Substitutions in a nanobody against a diatom carboxymuconolactone decarboxylase-like protein

The starting design is a 123-residue nanobody that sits, mainly through CDR2 and CDR3, against loops and neighbouring helices of a carboxymuconolactone decarboxylase-like domain-containing protein from Bacillariophyta. Nothing here is measured: the structures are computed, and each effect is judged by how a prediction model rates the interface.

Target sequence: MSTTKKNQGDADDERNYAYVPTSTNFSARYAGPTQLTPEQETLRQSILASRPHTGLSGPFGPWLAVPPIANPSQQLGRVVRYETSLKFRESELVILLTGAKYKSEAEFDIHVQEARRAGVGWDVIHSIPRGKLLSGTTVGGRPLPKDEVEFSLENVKKCMIPMLENEHEECKVQVDETDTTNIEEARRRTKEREVSILLFAAELLDRSTVTDETYAQTKEVLGDDSVLVEITAIIGYYAYVGMTLNVFRIPSAMPPMS

Starting nanobody: EVQLVESGGGLVQPGRSLTLSCAASGFTIEYSSLGWYRQAPGKQRELVAAIKARYTNYADSVKGRFTISRDNAKNSIYLQMNSLRPEDTALYYCAIGDIRANYYLNSGFVLYWGQGTQVTVSS

Predicted structure:
Amino acid sequence: MSTTKKNQGDADDERNYAYVPTSTNFSARYAGPTQLTPEQETLRQSILASRPHTGLSGPFGPWLAVPPIANPSQQLGRVVRYETSLKFRESELVILLTGAKYKSEAEFDIHVQEARRAGVGWDVIHSIPRGKLLSGTTVGGRPLPKDEVEFSLENVKKCMIPMLENEHEECKVQVDETDTTNIEEARRRTKEREVSILLFAAELLDRSTVTDETYAQTKEVLGDDSVLVEITAIIGYYAYVGMTLNVFRIPSAMPPMS
Amino acid sequence: EVQLVESGGGLVQPGRSLTLSCAASGFTIEYSSLGWYRQAPGKQRELVAAIKARYTNYADSVKGRFTISRDNAKNSIYLQMNSLRPEDTALYYCAIGDIRANYYLNSGFVLYWGQGTQVTVSS
Repeated sequence: MSTTKKNQGDADDERNYAYVPTSTNFSARYAGPTQLTPEQETLRQSILASRPHTGLSGPFGPWLAVPPIANPSQQLGRVVRYETSLKFRESELVILLTGAKYKSEAEFDIHVQEARRAGVGWDVIHSIPRGKLLSGTTVGGRPLPKDEVEFSLENVKKCMIPMLENEHEECKVQVDETDTTNIEEARRRTKEREVSILLFAAELLDRSTVTDETYAQTKEVLGDDSVLVEITAIIGYYAYVGMTLNVFRIPSAMPPMS
Repeated sequence: EVQLVESGGGLVQPGRSLTLSCAASGFTIEYSSLGWYRQAPGKQRELVAAIKARYTNYADSVKGRFTISRDNAKNSIYLQMNSLRPEDTALYYCAIGDIRANYYLNSGFVLYWGQGTQVTVSS
């Protein structure tokens, strides 16, 4: 028998909460070229082929105006988002911190949806210090709390880390399915790893570097300098995305380029 | 229509080798997380090996004995199974994961399952 069935139960969207943007009337300052050269069209198709979920939403429209920038940018985006040693949940948490730091409402809103798909609880998401400019955004049909707590390493430690550490076990700490012999230890290691990643990312975002102590402690938990390279690249890329979205005023619900 | 066709299973003696193949059609595997799962009678399905980009992951029970690989030109996924043991007896499934999955290929991110090919290791 050679027929194949799509997995209907294991990827069930029961755990996926719908994101509802606060407005669909917002228009971009610049959404990208409206008529494409052959080079731009070829690049558009390449981006679409590697991004089945997002298409040309987000920064790709403006980037497409300059193909020599757009192509390396979209390739780096694919690698840092989908081709690192990080778990989906870990990457999405770092992206949320980056969106909060750069006050990119569109980046933050889009990646709240991804973080929810990755099992990040609402209490953790609501605890991310993001300042007044991100307040009032509706996520999953719930208004975000009014939040005047600005992004800083100290506020991440005070507000977010305790929520992450106390996240209910049913909120789906993702574990490596190949290591099922000690599930409680695997969950503990997963949370330790996440806290280390977030403290490293928060320090880098807040202070533009990390101390020798932070570097050494994070490396000990993660095991390899190459993972720190990947985290740094995620941050750098999503800072670039966030600034692009801010400058060109790309809303989170912007339709794909036609 | 997406189809995954596994082949290469069979009855072998302990210590021997088998190569499982999975040919995909209707879906280009290049950017996906790809894996092999197995399910022995009365047991839960478990991830055996996964591959995405340059990263691989293996169950502890098969490390050093099994090797996952892929051939993008043939749109195919392989599992080389060396030094087979009776406890490797199971129905083996290939799996294609959502682009969000990494080389840990969590079963919640699997988009397509093969029908399975039986491997029986018995003297």

Numbering is sequential along each chain and follows no antibody scheme. The nanobody's CDR2 lies along target residues Y82 to S85. Its CDR3 spans the target's H53, F88 and E114 and reaches an acidic loop around E177.

Step 1 makes N102Y in CDR3, where the asparagine hydrogen bonds to the backbone of target L86. The substitution is expected to reduce affinity and is dropped. The variant cannot be placed reliably, but a large ring probably fits poorly where a short amide approaches the backbone.

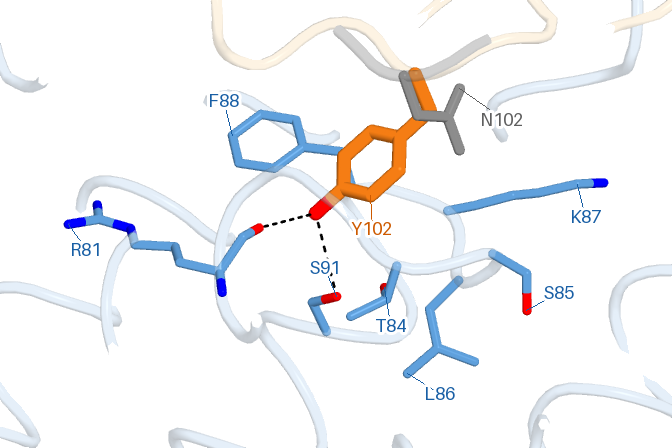
N102Y beside target T84 to F88, with the old side chain gray, the new one orange and target residues blue. Dashes in these pictures mark polar contacts in a single prediction; only those that persist from model to model count as bonds in the text.

Step 2 tries L111E, at a CDR3 leucine that only grazes target K5, K6 and N7. Affinity is expected to fall, so leucine stays. No dependable pose emerges, and such faint original contacts do not explain the loss.

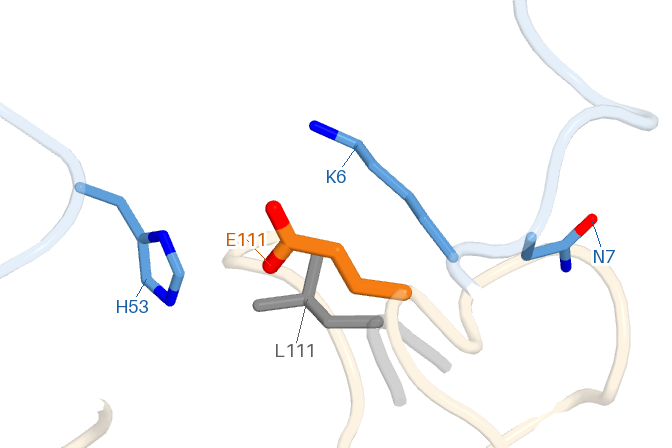
L111E with target K6, N7 and H53.

Step 3 combines I99N + R100N in CDR3. The isoleucine rests against target P52 and Y82, while the arginine hydrogen bonds to H53, touches F88 and forms a salt bridge with E114, close to the like-charged R117. Together the substitutions are expected to reduce affinity greatly, and neither is kept. The resulting arrangement is uncertain. Two short amides plausibly give up both packing and charge pairing, though the blame cannot be divided.

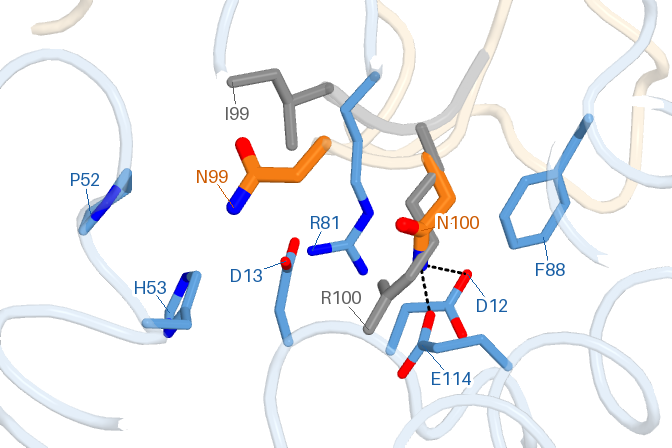
I99N + R100N near target P52, H53, F88 and E114.

In step 4, Y55H replaces a CDR2 tyrosine that lies against target T84 and S85 and hydrogen bonds to E230. This is expected to reduce affinity and is set aside. With no trustworthy pose, one can only infer that the smaller, more polar ring covers this patch less well.

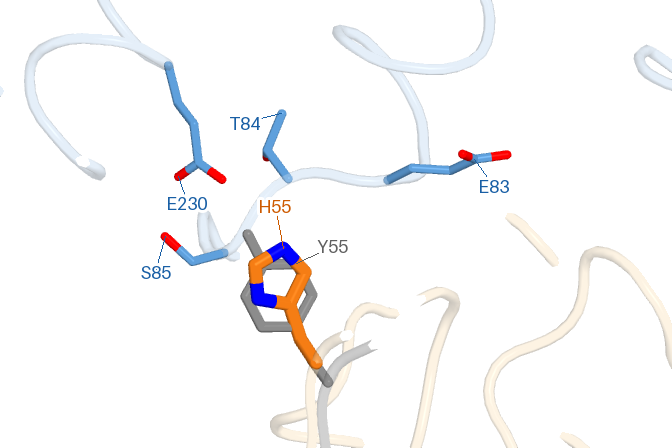
Y55H with target E83, T84, S85 and E230.

Step 5 introduces K52V in CDR2, where the lysine leans on target Y82 and hydrogen bonds to its backbone. Reduced affinity is expected, and lysine remains. The new contacts are unresolved, but valine's branched, nonpolar side chain may be a poor neighbour for that polar backbone.

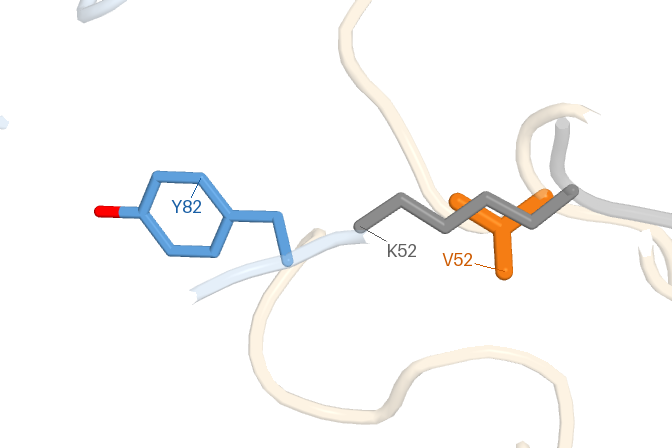
K52V next to target Y82.

Step 6 pairs R100Y + L111N, changing the arginine that engages target H53, F88 and E114 and the leucine that skims K5 to N7. The pair is expected to reduce affinity and is discarded. The pose is unreliable. Losing the positive charge opposite E114 would fit both this result and step 3, although neither isolates position 100.

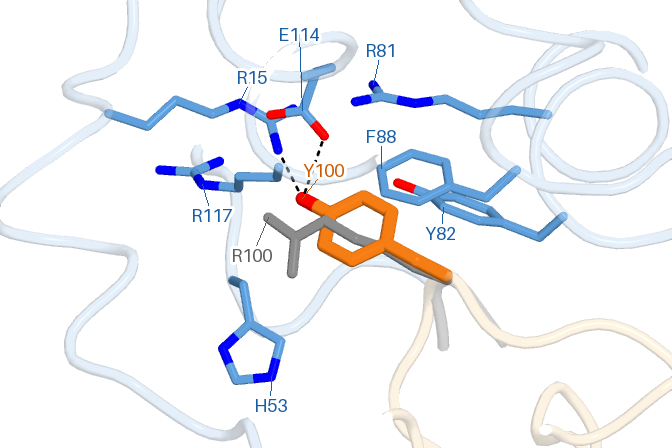
R100Y among target H53, F88, E114 and R117.

Step 7 applies S107D + L111Y. The CDR3 serine hydrogen bonds to target E177 through both side chain and backbone, and the leucine has only its glancing contacts. A large reduction in affinity is expected, leaving the starting sequence as the working design. No clear placement is found. Aspartate may be repelled by E177, but the tyrosine could also contribute.

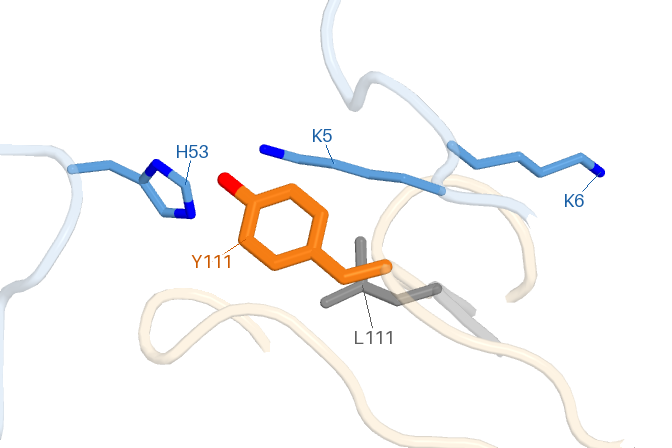
L111Y with target K5, K6 and H53.

Step 8 returns to the lysine that contacts target Y82, with K52F. It is expected to reduce affinity sharply and is not adopted. The geometry is again in doubt. As with valine, a hydrophobic group replaces a polar one, and the ring's bulk may add crowding.

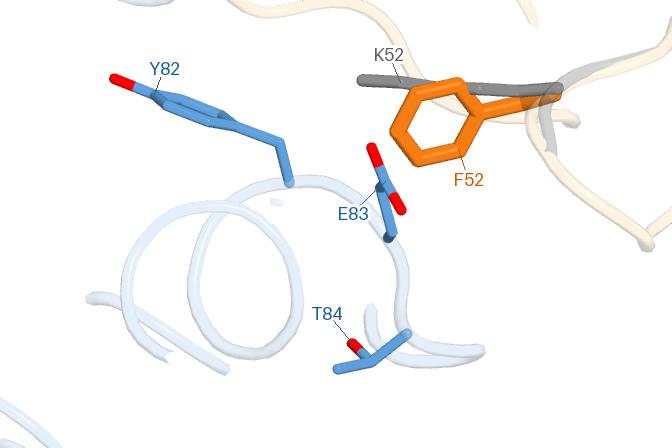
K52F laid onto the earlier design's pose, with target Y82, E83 and T84.

Step 9 makes Y55F, at the tyrosine that covers target T84 and S85 and bonds to E230. This is expected to enhance affinity, and it enters the working design. Phenylalanine keeps the packing without the hydrogen bond. Elsewhere, nanobody Y37 gains a hydrogen bond to target E177, nanobody R54 gains one to the backbone of target E83, and nanobody N102 meets target K87. Taken with Y55H, this suggests that a nonpolar ring matters more here than a polar group.

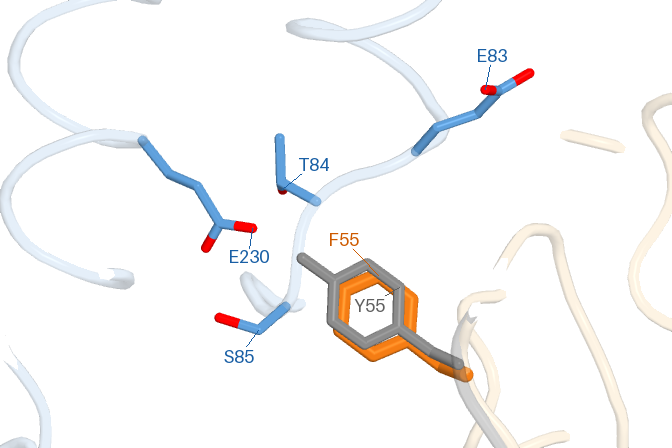
Y55F with target E83, T84, S85 and E230.

Step 10 tries I99Q, where the isoleucine sits against target P52 and Y82. Enhanced affinity is expected, so Q99 joins F55 in the working design. Glutamine hydrogen bonds to the backbone of target S50 and lies against H53 and Y82. Target H53 loses its hydrogen bonds to nanobody D98 and R100 but gains contact with nanobody F27, and R100 now rests against target R117. Glutamine probably has the length to preserve packing while reaching a backbone partner. The shorter asparagine of step 3 may lack that reach, though it is not tested alone.

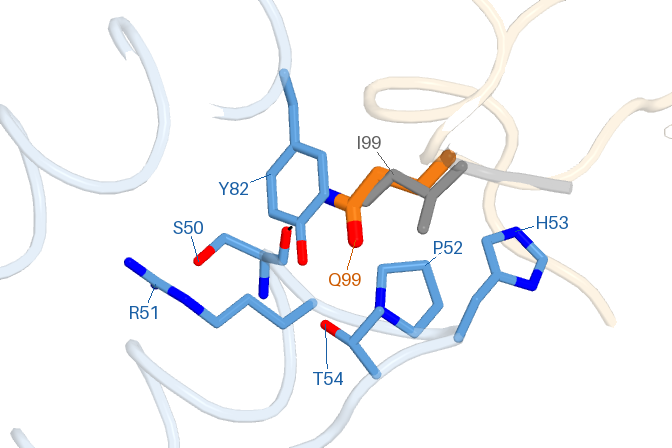
I99Q beside target S50 to T54 and Y82.

Step 11 combines A53R + F55Y in CDR2. The alanine touches target E83, and the phenylalanine covers T84 and S85. The combination is expected to reduce affinity, and the working design stands. R53 forms a salt bridge with target E83 but approaches the positive R78, while the restored tyrosine merely brushes E83. Lost packing at T84 and S85 is a likely cost, consistent with step 9.

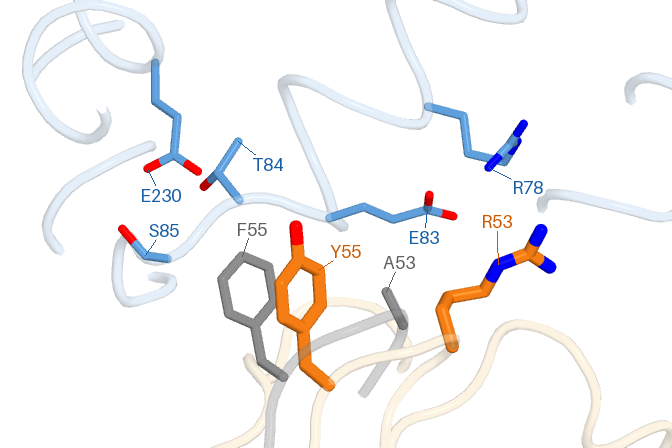
A53R + F55Y with target R78, E83, T84, S85 and E230.

Step 12 makes K52S + A53R, replacing the lysine bonded to the backbone of target Y82 and the alanine against E83. These are expected to enhance affinity, and both are carried forward. S52 has no consistent target contact, and R53 again pairs with target E83 near R78. Nanobody R54 also settles against E83, while nanobody N102 loses its bond to target L86. A small polar serine may make room for arginine and ease the clustering of positive charge, without the hydrophobic bulk of valine or phenylalanine. The credit belongs to the pair.

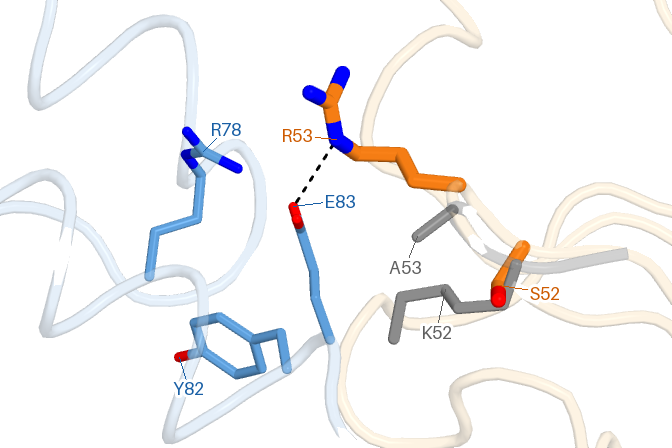
K52S + A53R with target R78, Y82 and E83.

Step 13 puts Y31L in CDR1, where the tyrosine spans target S50, P52 and R78. Affinity is expected to drop steeply, so tyrosine is retained. Leucine reaches only S50. Nanobody F27 and R100 lose their packing against target H53 and R117, respectively, although nanobody L47 gains contact with target E177. The broad ring appears to bridge surfaces that leucine cannot.

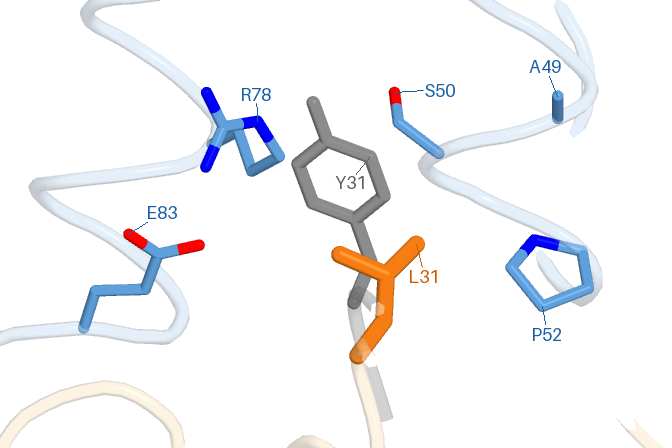
Y31L with target A49, S50, P52, R78 and E83.

Step 14 tries G97S + N106I in CDR3. The glycine hardly reaches target H53, and the asparagine nestles against Q174 and E177. This is expected to reduce affinity substantially, and both substitutions are dropped. No reliable pose shows why. Serine might distort the base of the loop, or isoleucine might suit the polar surroundings poorly.

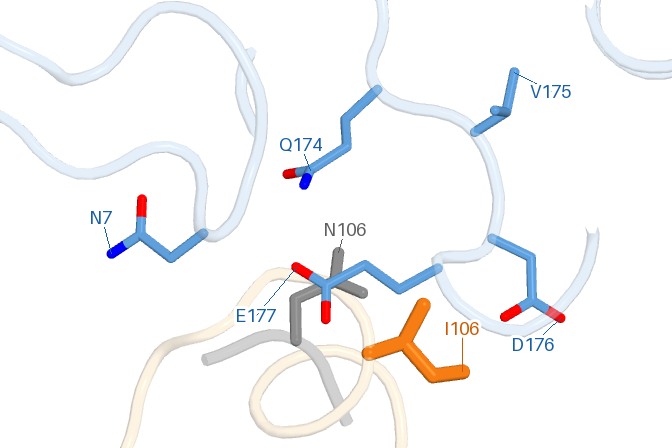
N106I laid onto the earlier design's pose, with target N7 and Q174 to E177.

The best design overall carries K52S + A53R + Y55F + I99Q. Its interface is modelled with confidence, and its predicted affinity is much greater than that of the start.

Final nanobody: EVQLVESGGGLVQPGRSLTLSCAASGFTIEYSSLGWYRQAPGKQRELVAAISRRFTNYADSVKGRFTISRDNAKNSIYLQMNSLRPEDTALYYCAIGDQRANYYLNSGFVLYWGQGTQVTVSS

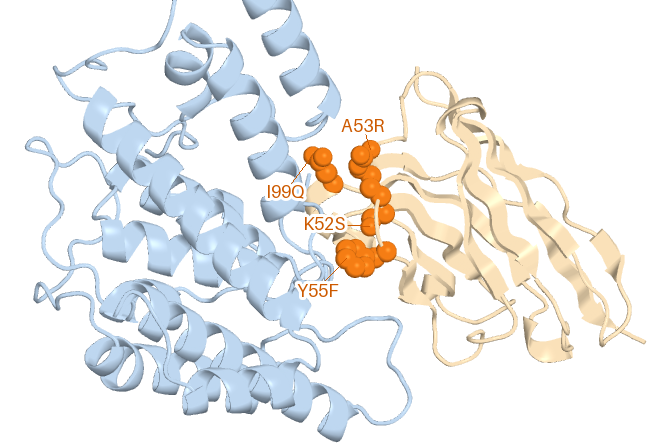
The final complex, with the target pale blue, the nanobody pale orange and the side chains that differ from the start as orange spheres.

Against this target, the predictions favor aromatic rings at two nanobody positions: tyrosine at 31, across target S50, P52 and R78, and phenylalanine at 55, over T84 and S85. They favor glutamine at 99 to reach the backbone of target S50, and arginine at 53 facing target E83 when serine occupies 52. With less structural certainty, they support keeping nanobody R100 opposite target E114, a compact amide at 102 beside the target backbone, and the neutral polar N106 and S107 against target E177.

They disfavor hydrophobic replacements at nanobody position 52, histidine at 55, leucine at 31 and a bulky ring at 102. Lightly contacting positions also call for caution, since every variant that alters nanobody G97 or L111 is expected to lose affinity, although only L111E is tested alone.